The target is 14-3-3 protein epsilon-like, from Bilateria.

Target sequence: MADREHLVYQAKLAEQAERYDEMVESMKSVAGKDTELTVEERNLLSVAYKNVIGARRASWRIISSIEQKEESKGGEGKLKMIREYRQAVRLHGCCTTEVYC

Starting nanobody sequence: EVQLVESGGGLVQAGGSLRLFCAASGFTFGDYSFAWLRQAPGKRREWVAYINYEGRIDYADSVRDRFTISRDNAKNTVSLQMNSLKPEDTAIYFCAADIGLGDGLHHLPELYEHWGQGTQVTVSS

Predicted starting complex, target first:
């Protein structure tokens, strides 16, 4: 069971290791324990989420480009899969860290 | 080009109402979540209201029961109906949009990708 100081230190380690998913999880736990965040804690949360959300935006743009290219070729066979994947990339991280979110 | 353009701001007496509009273009409107944020002079930008791509809504406690956010996917607009306005509601109101935000992060202004230029709302006594 980690306390607040341990969670903040875990987030700092995760940041240095560029493991932003872990950084997010640590800072979610800090935010869930208290309604007030220190300046440092708020900055760490912001860094963690900017990196995770940035990756989602980049992925979404890549899949959208692939979809447009496949549409211009008239390729119906792949479009359903591409469109489903584009939605999955957009929504990732809205649920628990478990199997299907 | 992605654009968010706010309108509907103005001067109103305390107790009055205003309706703000945000016209969105340059992206697939239905894929995005939207928020209204505001910035009073000398203060930090604060989140006011949020509506996600599925229609889930949340409000800041200070405006709950007085403000109503809605979206019209056919017209590519987001609205904020503001009732029972108070002088402390005076601010520049911004429309913001993002595709990757989860519902738990919508109150963090720095995470929104697209922003409008803002519309001034002034509530006088």
């Amino acid at each position: 069971m980690a306390d607040r100081e341990h969670l903040v230190y875990q987030a700092k380690l995760a940041e240095q290791a560029e493991r932003y998913d872990e950084m997010v999880e640590s800072m979610k736990s800090v935010a869930g324990k208290d309604t007030e965040l220190t300046v440092e804690e708020r900055n760490l949360l912001s860094v963690a989420y900017k990196n995770v959300i940035g990756a989602r935006r980049a992925s979404w743009r890549i899949i959208s480009s692939i979809e447009q290219k496949e549409e211009s070729k008239g390729g119906e066979g792949k479009l359903k899969m591409i469109r489903e994947y584009r939605q999955a990339v957009r929504l990732h991280g809205c649920c628990t860290t478990e199997v299907y979110c | 080009e992605v654009q968010l353009v706010e309108s509907g701001g103005g001067l109103v007496q305390a107790g009055g109402s205003l309706r703000l509009f945000c016209a969105a273009s340059g992206f697939t409107f239905g894929d995005y979540s939207f928020a209204w944020l505001r910035q009073a002079p000398g203060k930090r930008r604060e989140w006011v209201a949020y509506i996600n791509y599925e229609g889930r809504i949340d409000y800041a406690d200070s405006v709950r029961d007085r403000f109503t956010i809605s979206r019209d996917n056919a017209k590519n607009t987001v609205s904020l109906q503001m009732n029972s306005l108070k002088p402390e509601d005076t601010a520049i109101y911004f429309c913001a949009a993002d595709i990757g935000l989860g519902d738990g992060l919508h109150h963090l202004p720095e995470l929104y990708e697209h922003w409008g230029q803002g519309t001034q709302v002034t509530v006088s006594s």

The structures here are computed, so every effect on binding is a prediction, not a measurement.

## Step 1: R56→T and L108→F

With binder edits R56→T and L108→F in place (numbering runs sequentially along each chain), predicted binding is stronger than for the starting design, which has no reliable pose. In CDR3, F108 rests against target A31, L37 and L45, while T56 in CDR2 makes no lasting contact. An aromatic ring plausibly suits that nonpolar patch, though either edit could be responsible. This variant becomes the parent, the design on which new edits are made.

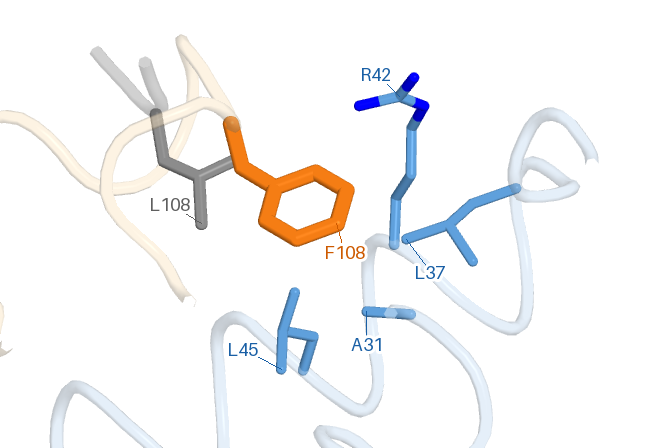
L108→F near target A31, L37, R42 and L45, with the old side chain gray, the new one orange and target residues blue. Dashes in these pictures mark polar contacts in a single prediction; the text goes by what most predictions agree on, which may be fewer bonds.

## Step 2: L105→G

The L105→G variant's predicted affinity rises sharply. The leucine lies against target K28 and Y49, whereas glycine only grazes Y49. The pose shifts, bringing binder L101 onto target I53 and binder F108 onto R42 and S46, away from A31. Removing the side chain may let CDR3 settle into a better position. The edit is kept.

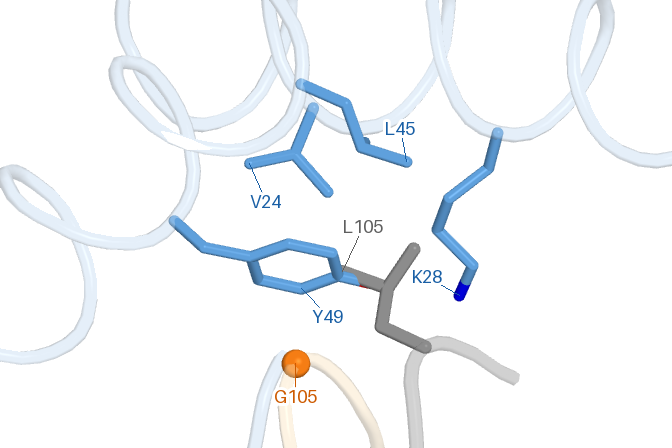
L105→G beside target V24, K28, L45 and Y49.

## Step 3: G102→Q and H107→E

With G102→Q and H107→E, the binder is predicted to bind about as strongly as the parent. Like the glycine, Q102 only brushes target R56, and now R90 too. Neither residue at 107 holds a contact. New contacts from binder D31 to target R90 and binder Y53 to target L91 bring no evident benefit, and the parent stays.

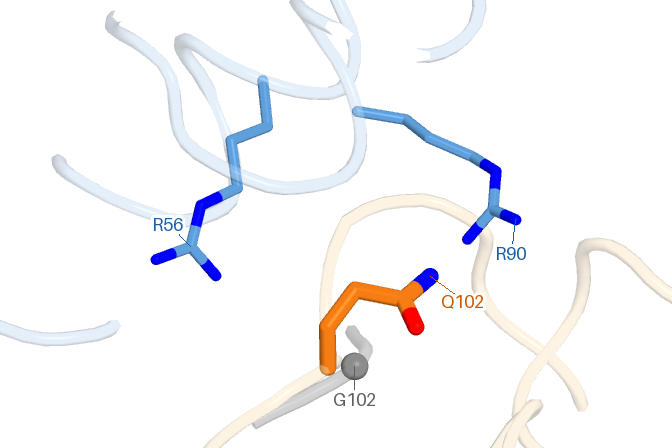
G102→Q with target R56 and R90.

## Step 4: Y53→F and G104→D

The variant carrying Y53→F and G104→D is predicted to bind far better. Where glycine skims target Y49 and I53, D104 forms salt bridges with K28 and R56 and sits against Y49 and H92. In CDR2, F53 keeps the tyrosine's contact with target R90 and adds Q87 and L91. An acid between basic residues and a less polar ring beside leucine both make chemical sense, but this step cannot divide the credit. Both edits join the parent.

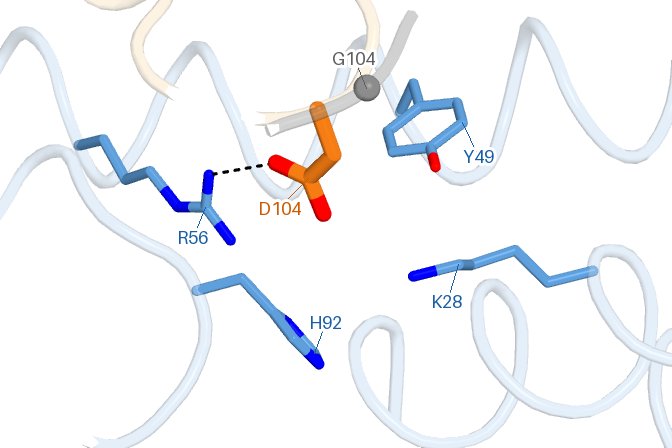
G104→D among target K28, Y49, R56 and H92.

## Step 5: F53→D and I99→M

F53→D and I99→M send predicted binding far below the parent's. D53 pairs with target R90 but gives up the ring's packing on Q87, R90 and L91. M99 still meets target W60, yet loses isoleucine's contact with R57 and its backbone hydrogen bond to R90. A new salt bridge apparently cannot repay the lost fit. Neither edit is kept.

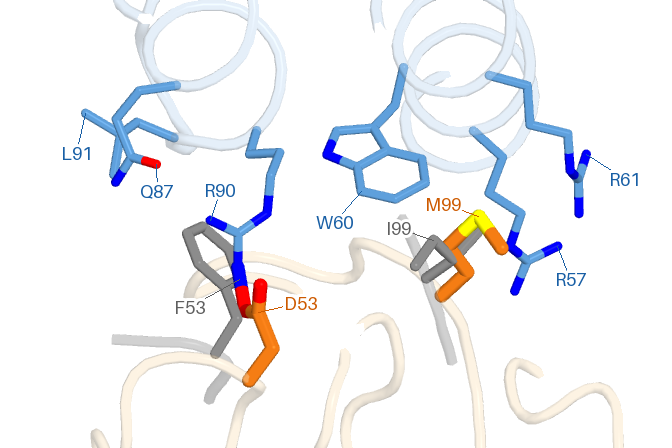
I99→M and F53→D with target R57, W60, R61, Q87, R90 and L91.

## Step 6: G100→Y and D103→L

With G100→Y and D103→L in place, predicted binding is far weaker, and no reliable pose emerges. In the parent, G100 lies close to target I53, R56, R57 and R90, and D103 hydrogen-bonds to the backbone of target H92. Tyrosine may be too large, and a leucine side chain cannot make that bond, but without a pose these remain guesses. The parent stands.

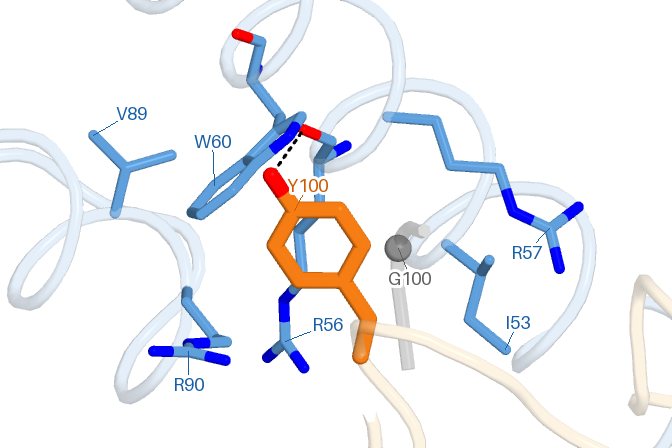
G100→Y amid target I53, R56, R57, W60 and R90.

## Step 7: S33→D and G105→I

The S33→D, G105→I variant's computed affinity falls steeply. Position 33 in CDR1 has no stable contact before or after. I105 presses on target Y49, which glycine only grazes, but the pose shifts: binder F53 leaves target Q87, and binder D103 loses L91 and its hydrogen bond to H92. Bulk at 105 may displace the loop, consistent with step 2. Both edits are dropped.

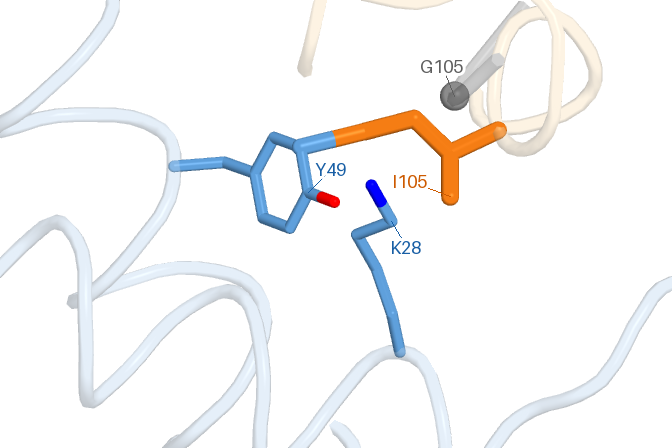
G105→I near target K28 and Y49, with the old binder laid onto the new pose.

## Step 8: D98→I and D104→E

Given D98→I and D104→E, the binder is expected to bind far more weakly than the parent, and it cannot be placed with confidence. Isoleucine removes the charge that pairs D98 with target R57. Glutamate keeps the charge at 104, though its extra length might fit poorly between target K28 and R56. The two effects cannot be separated, and the parent is unchanged.

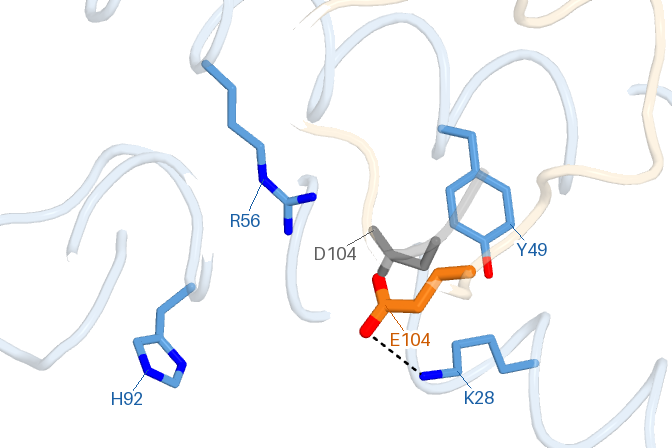
D104→E with target K28, Y49, R56 and H92.

## Step 9: D31→Y and G100→A

The D31→Y, G100→A variant binds far worse in the prediction. Y31 trades a salt bridge with target R86 for packing and hydrogen bonds with E67 and R86, while A100 presses on target R56 and R57. Meanwhile binder D104 loses its bridge to R56, and D103 its bond to target H92. Even a methyl group at 100 may crowd the loop, although the lost charge at 31 could also matter. Neither edit carries forward.

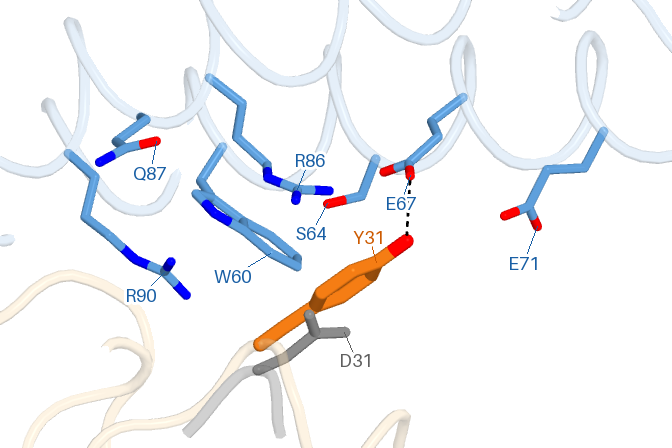
D31→Y near target W60, E67, R86 and R90.

## Step 10: T56→R and G105→I

T56→R and G105→I on the binder bring modelled binding sharply down. The restored arginine, like the threonine, finds no steady partner. I105 now meets target I53, and binder F53 and D103 lose the same contacts as in step 7. That repetition casts suspicion on the shared isoleucine, though it is not tested alone. The parent is retained.

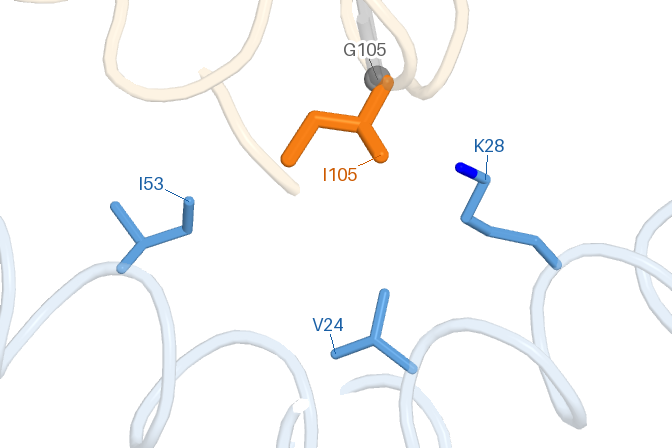
G105→I near target V24, K28 and I53, with the old binder overlaid on the new pose.

## Step 11: G102→W and E110→D

With G102→W and E110→D in place, expected binding is much weaker than the parent's. W102 leans on target R56 and R90, where glycine offers little contact. The shorter D110 pairs with target K50 but loses glutamate's salt bridge to R42 and hydrogen bond to S46, suggesting that reach matters as well as charge. The bulky tryptophan may also contribute, and both edits are discarded.

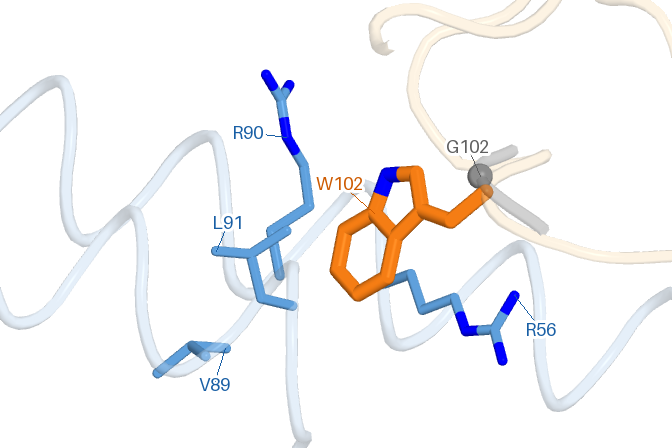
G102→W beside target R56, V89, R90 and L91.

## Step 12: D103→G

The D103→G variant's predicted affinity drops greatly. Glycine loses the packing against target L91 and H92 and the hydrogen bond to the H92 backbone. Its neighbour D104 also lets go of target R56 and H92. This lone edit isolates the value of D103, which seems both to grip the target and to position D104. The parent keeps its aspartate.

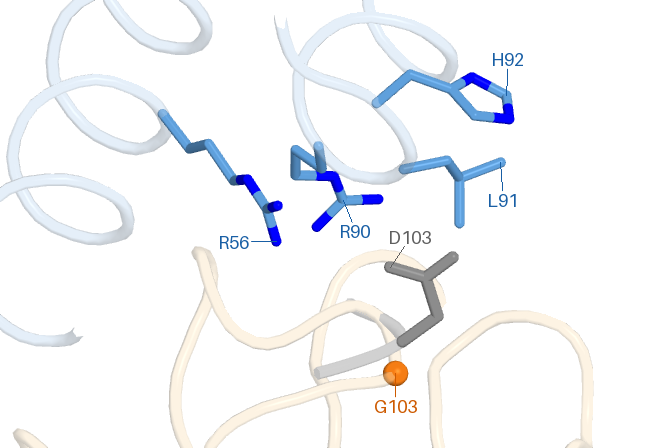
D103→G with target R56, R90, L91 and H92.

## Step 13: F53→N

With F53→N alone, the binder is predicted to bind far more weakly. Asparagine hydrogen-bonds to target R90 but does not cover Q87, R90 and L91 as the ring does, and binder D103 comes away from target L91 and H92. As with aspartate in step 5, a small polar group seems a poor substitute for a broad packing surface. F53 stays.

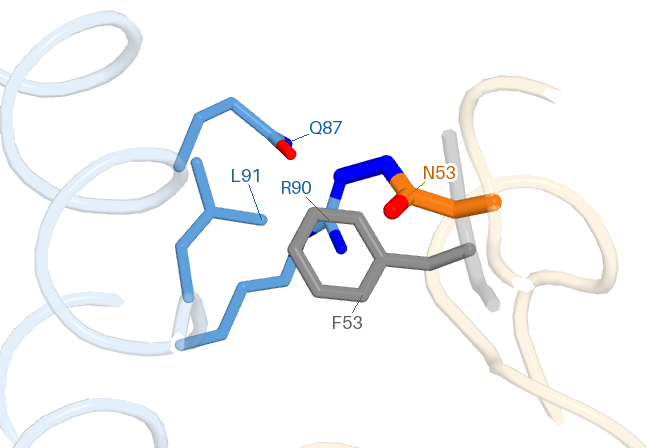
F53→N beside target Q87, R90 and L91.

## Step 14: D98→N and E110→D

The D98→N, E110→D variant is computed to bind far worse. N98 reduces the salt bridge with target R57 to a hydrogen bond. D110 still touches target K50 but again misses R42 and S46. Both edits look conservative, yet each removes a charge pair, which may explain the decline. Neither is adopted.

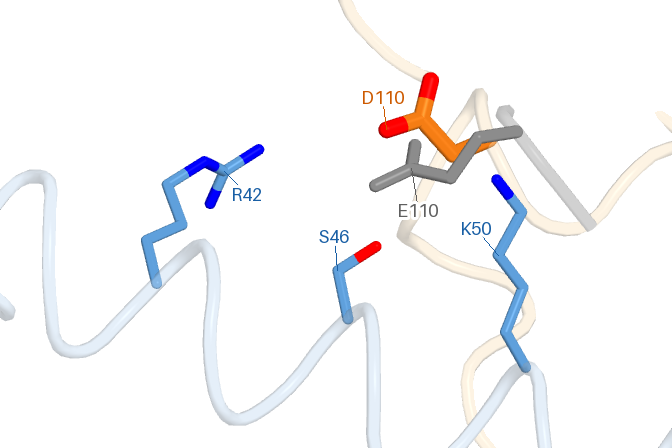
E110→D with target R42, S46 and K50.

## Step 15: D98→L and D104→T

D98→L and D104→T leave predicted binding far below the parent's, with no dependable pose. They remove the acids that pair with target R57, K28 and R56. Lost charge complementarity is a likely cause, though there are no new contacts to confirm it. The parent remains.

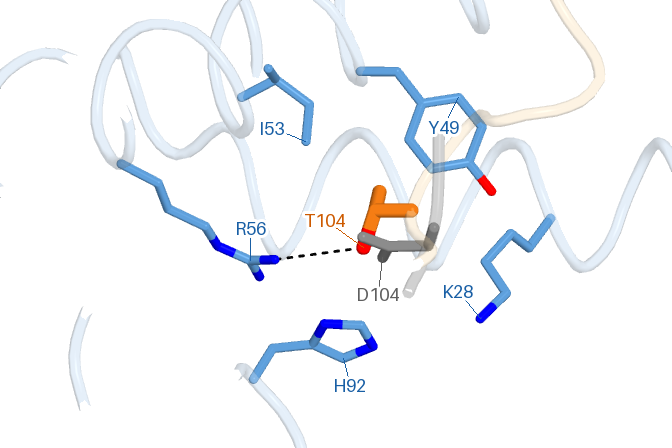
D104→T among target K28, Y49, I53, R56 and H92.

## Step 16: D104→G and L111→F

With D104→G and L111→F in place, modelled binding is far weaker. F111 adds target S46 and I53 to leucine's contacts, but G104 forfeits the bridges to target K28 and R56. Binder D103 leaves target L91 and H92 for K28, coming close to the like-charged E25. The extra packing apparently cannot offset this rearrangement, and both edits are rejected.

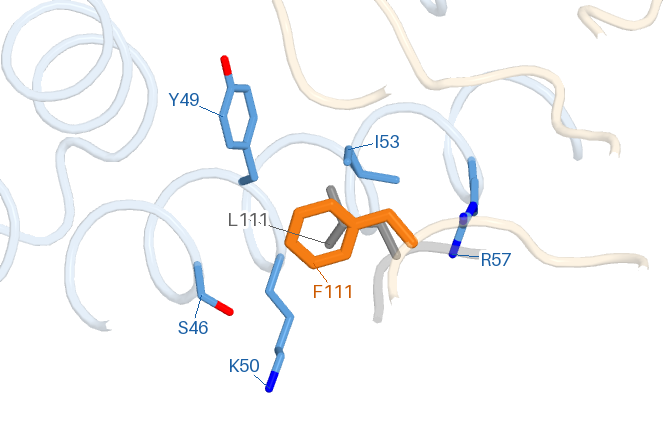
L111→F near target S46, Y49, K50, I53 and R57.

## The resulting design

The best design overall is the parent from step 4, carrying Y53→F, R56→T, G104→D, L105→G and L108→F. It has a confidently modelled interface and is predicted to bind far better than the start.

Final sequence: EVQLVESGGGLVQAGGSLRLFCAASGFTFGDYSFAWLRQAPGKRREWVAYINFEGTIDYADSVRDRFTISRDNAKNTVSLQMNSLKPEDTAIYFCAADIGLGDDGHHFPELYEHWGQGTQVTVSS

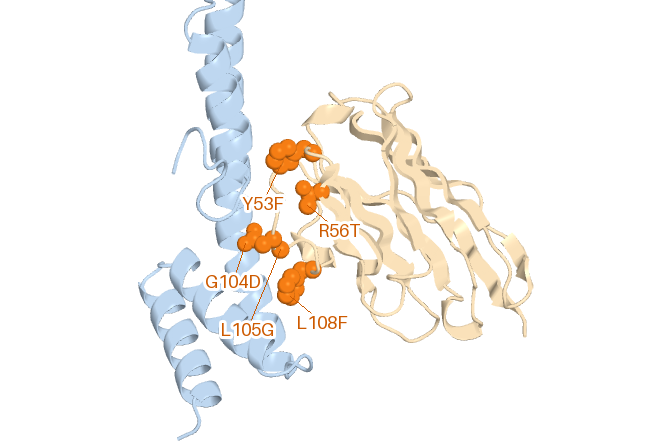
The whole final complex, with the target pale blue, the binder pale orange and side chains that differ from the start as orange spheres.

The predictions favor acids that meet this target's basic helices: binder D104 with target K28 and R56, D98 with R57, and E110, at its full length, with R42. Binder D31 pairs with target R86, and the unedited E113 with R57 and R61. Binder D103 appears to secure CDR3 against the target loop at L91 and H92.

Around these charges, the predictions favor nonpolar packing: binder F53 over target Q87, R90 and L91, F108 against L45 and Y49, I99 on W60, L101 on I53, and L111 on Y49 and K50. They prefer glycine at binder position 105 and, less certainly, at 100. They disfavor bulk at those glycines, small polar residues at binder position 53, and removing or resizing the contacting acids, although much of that evidence comes from paired edits.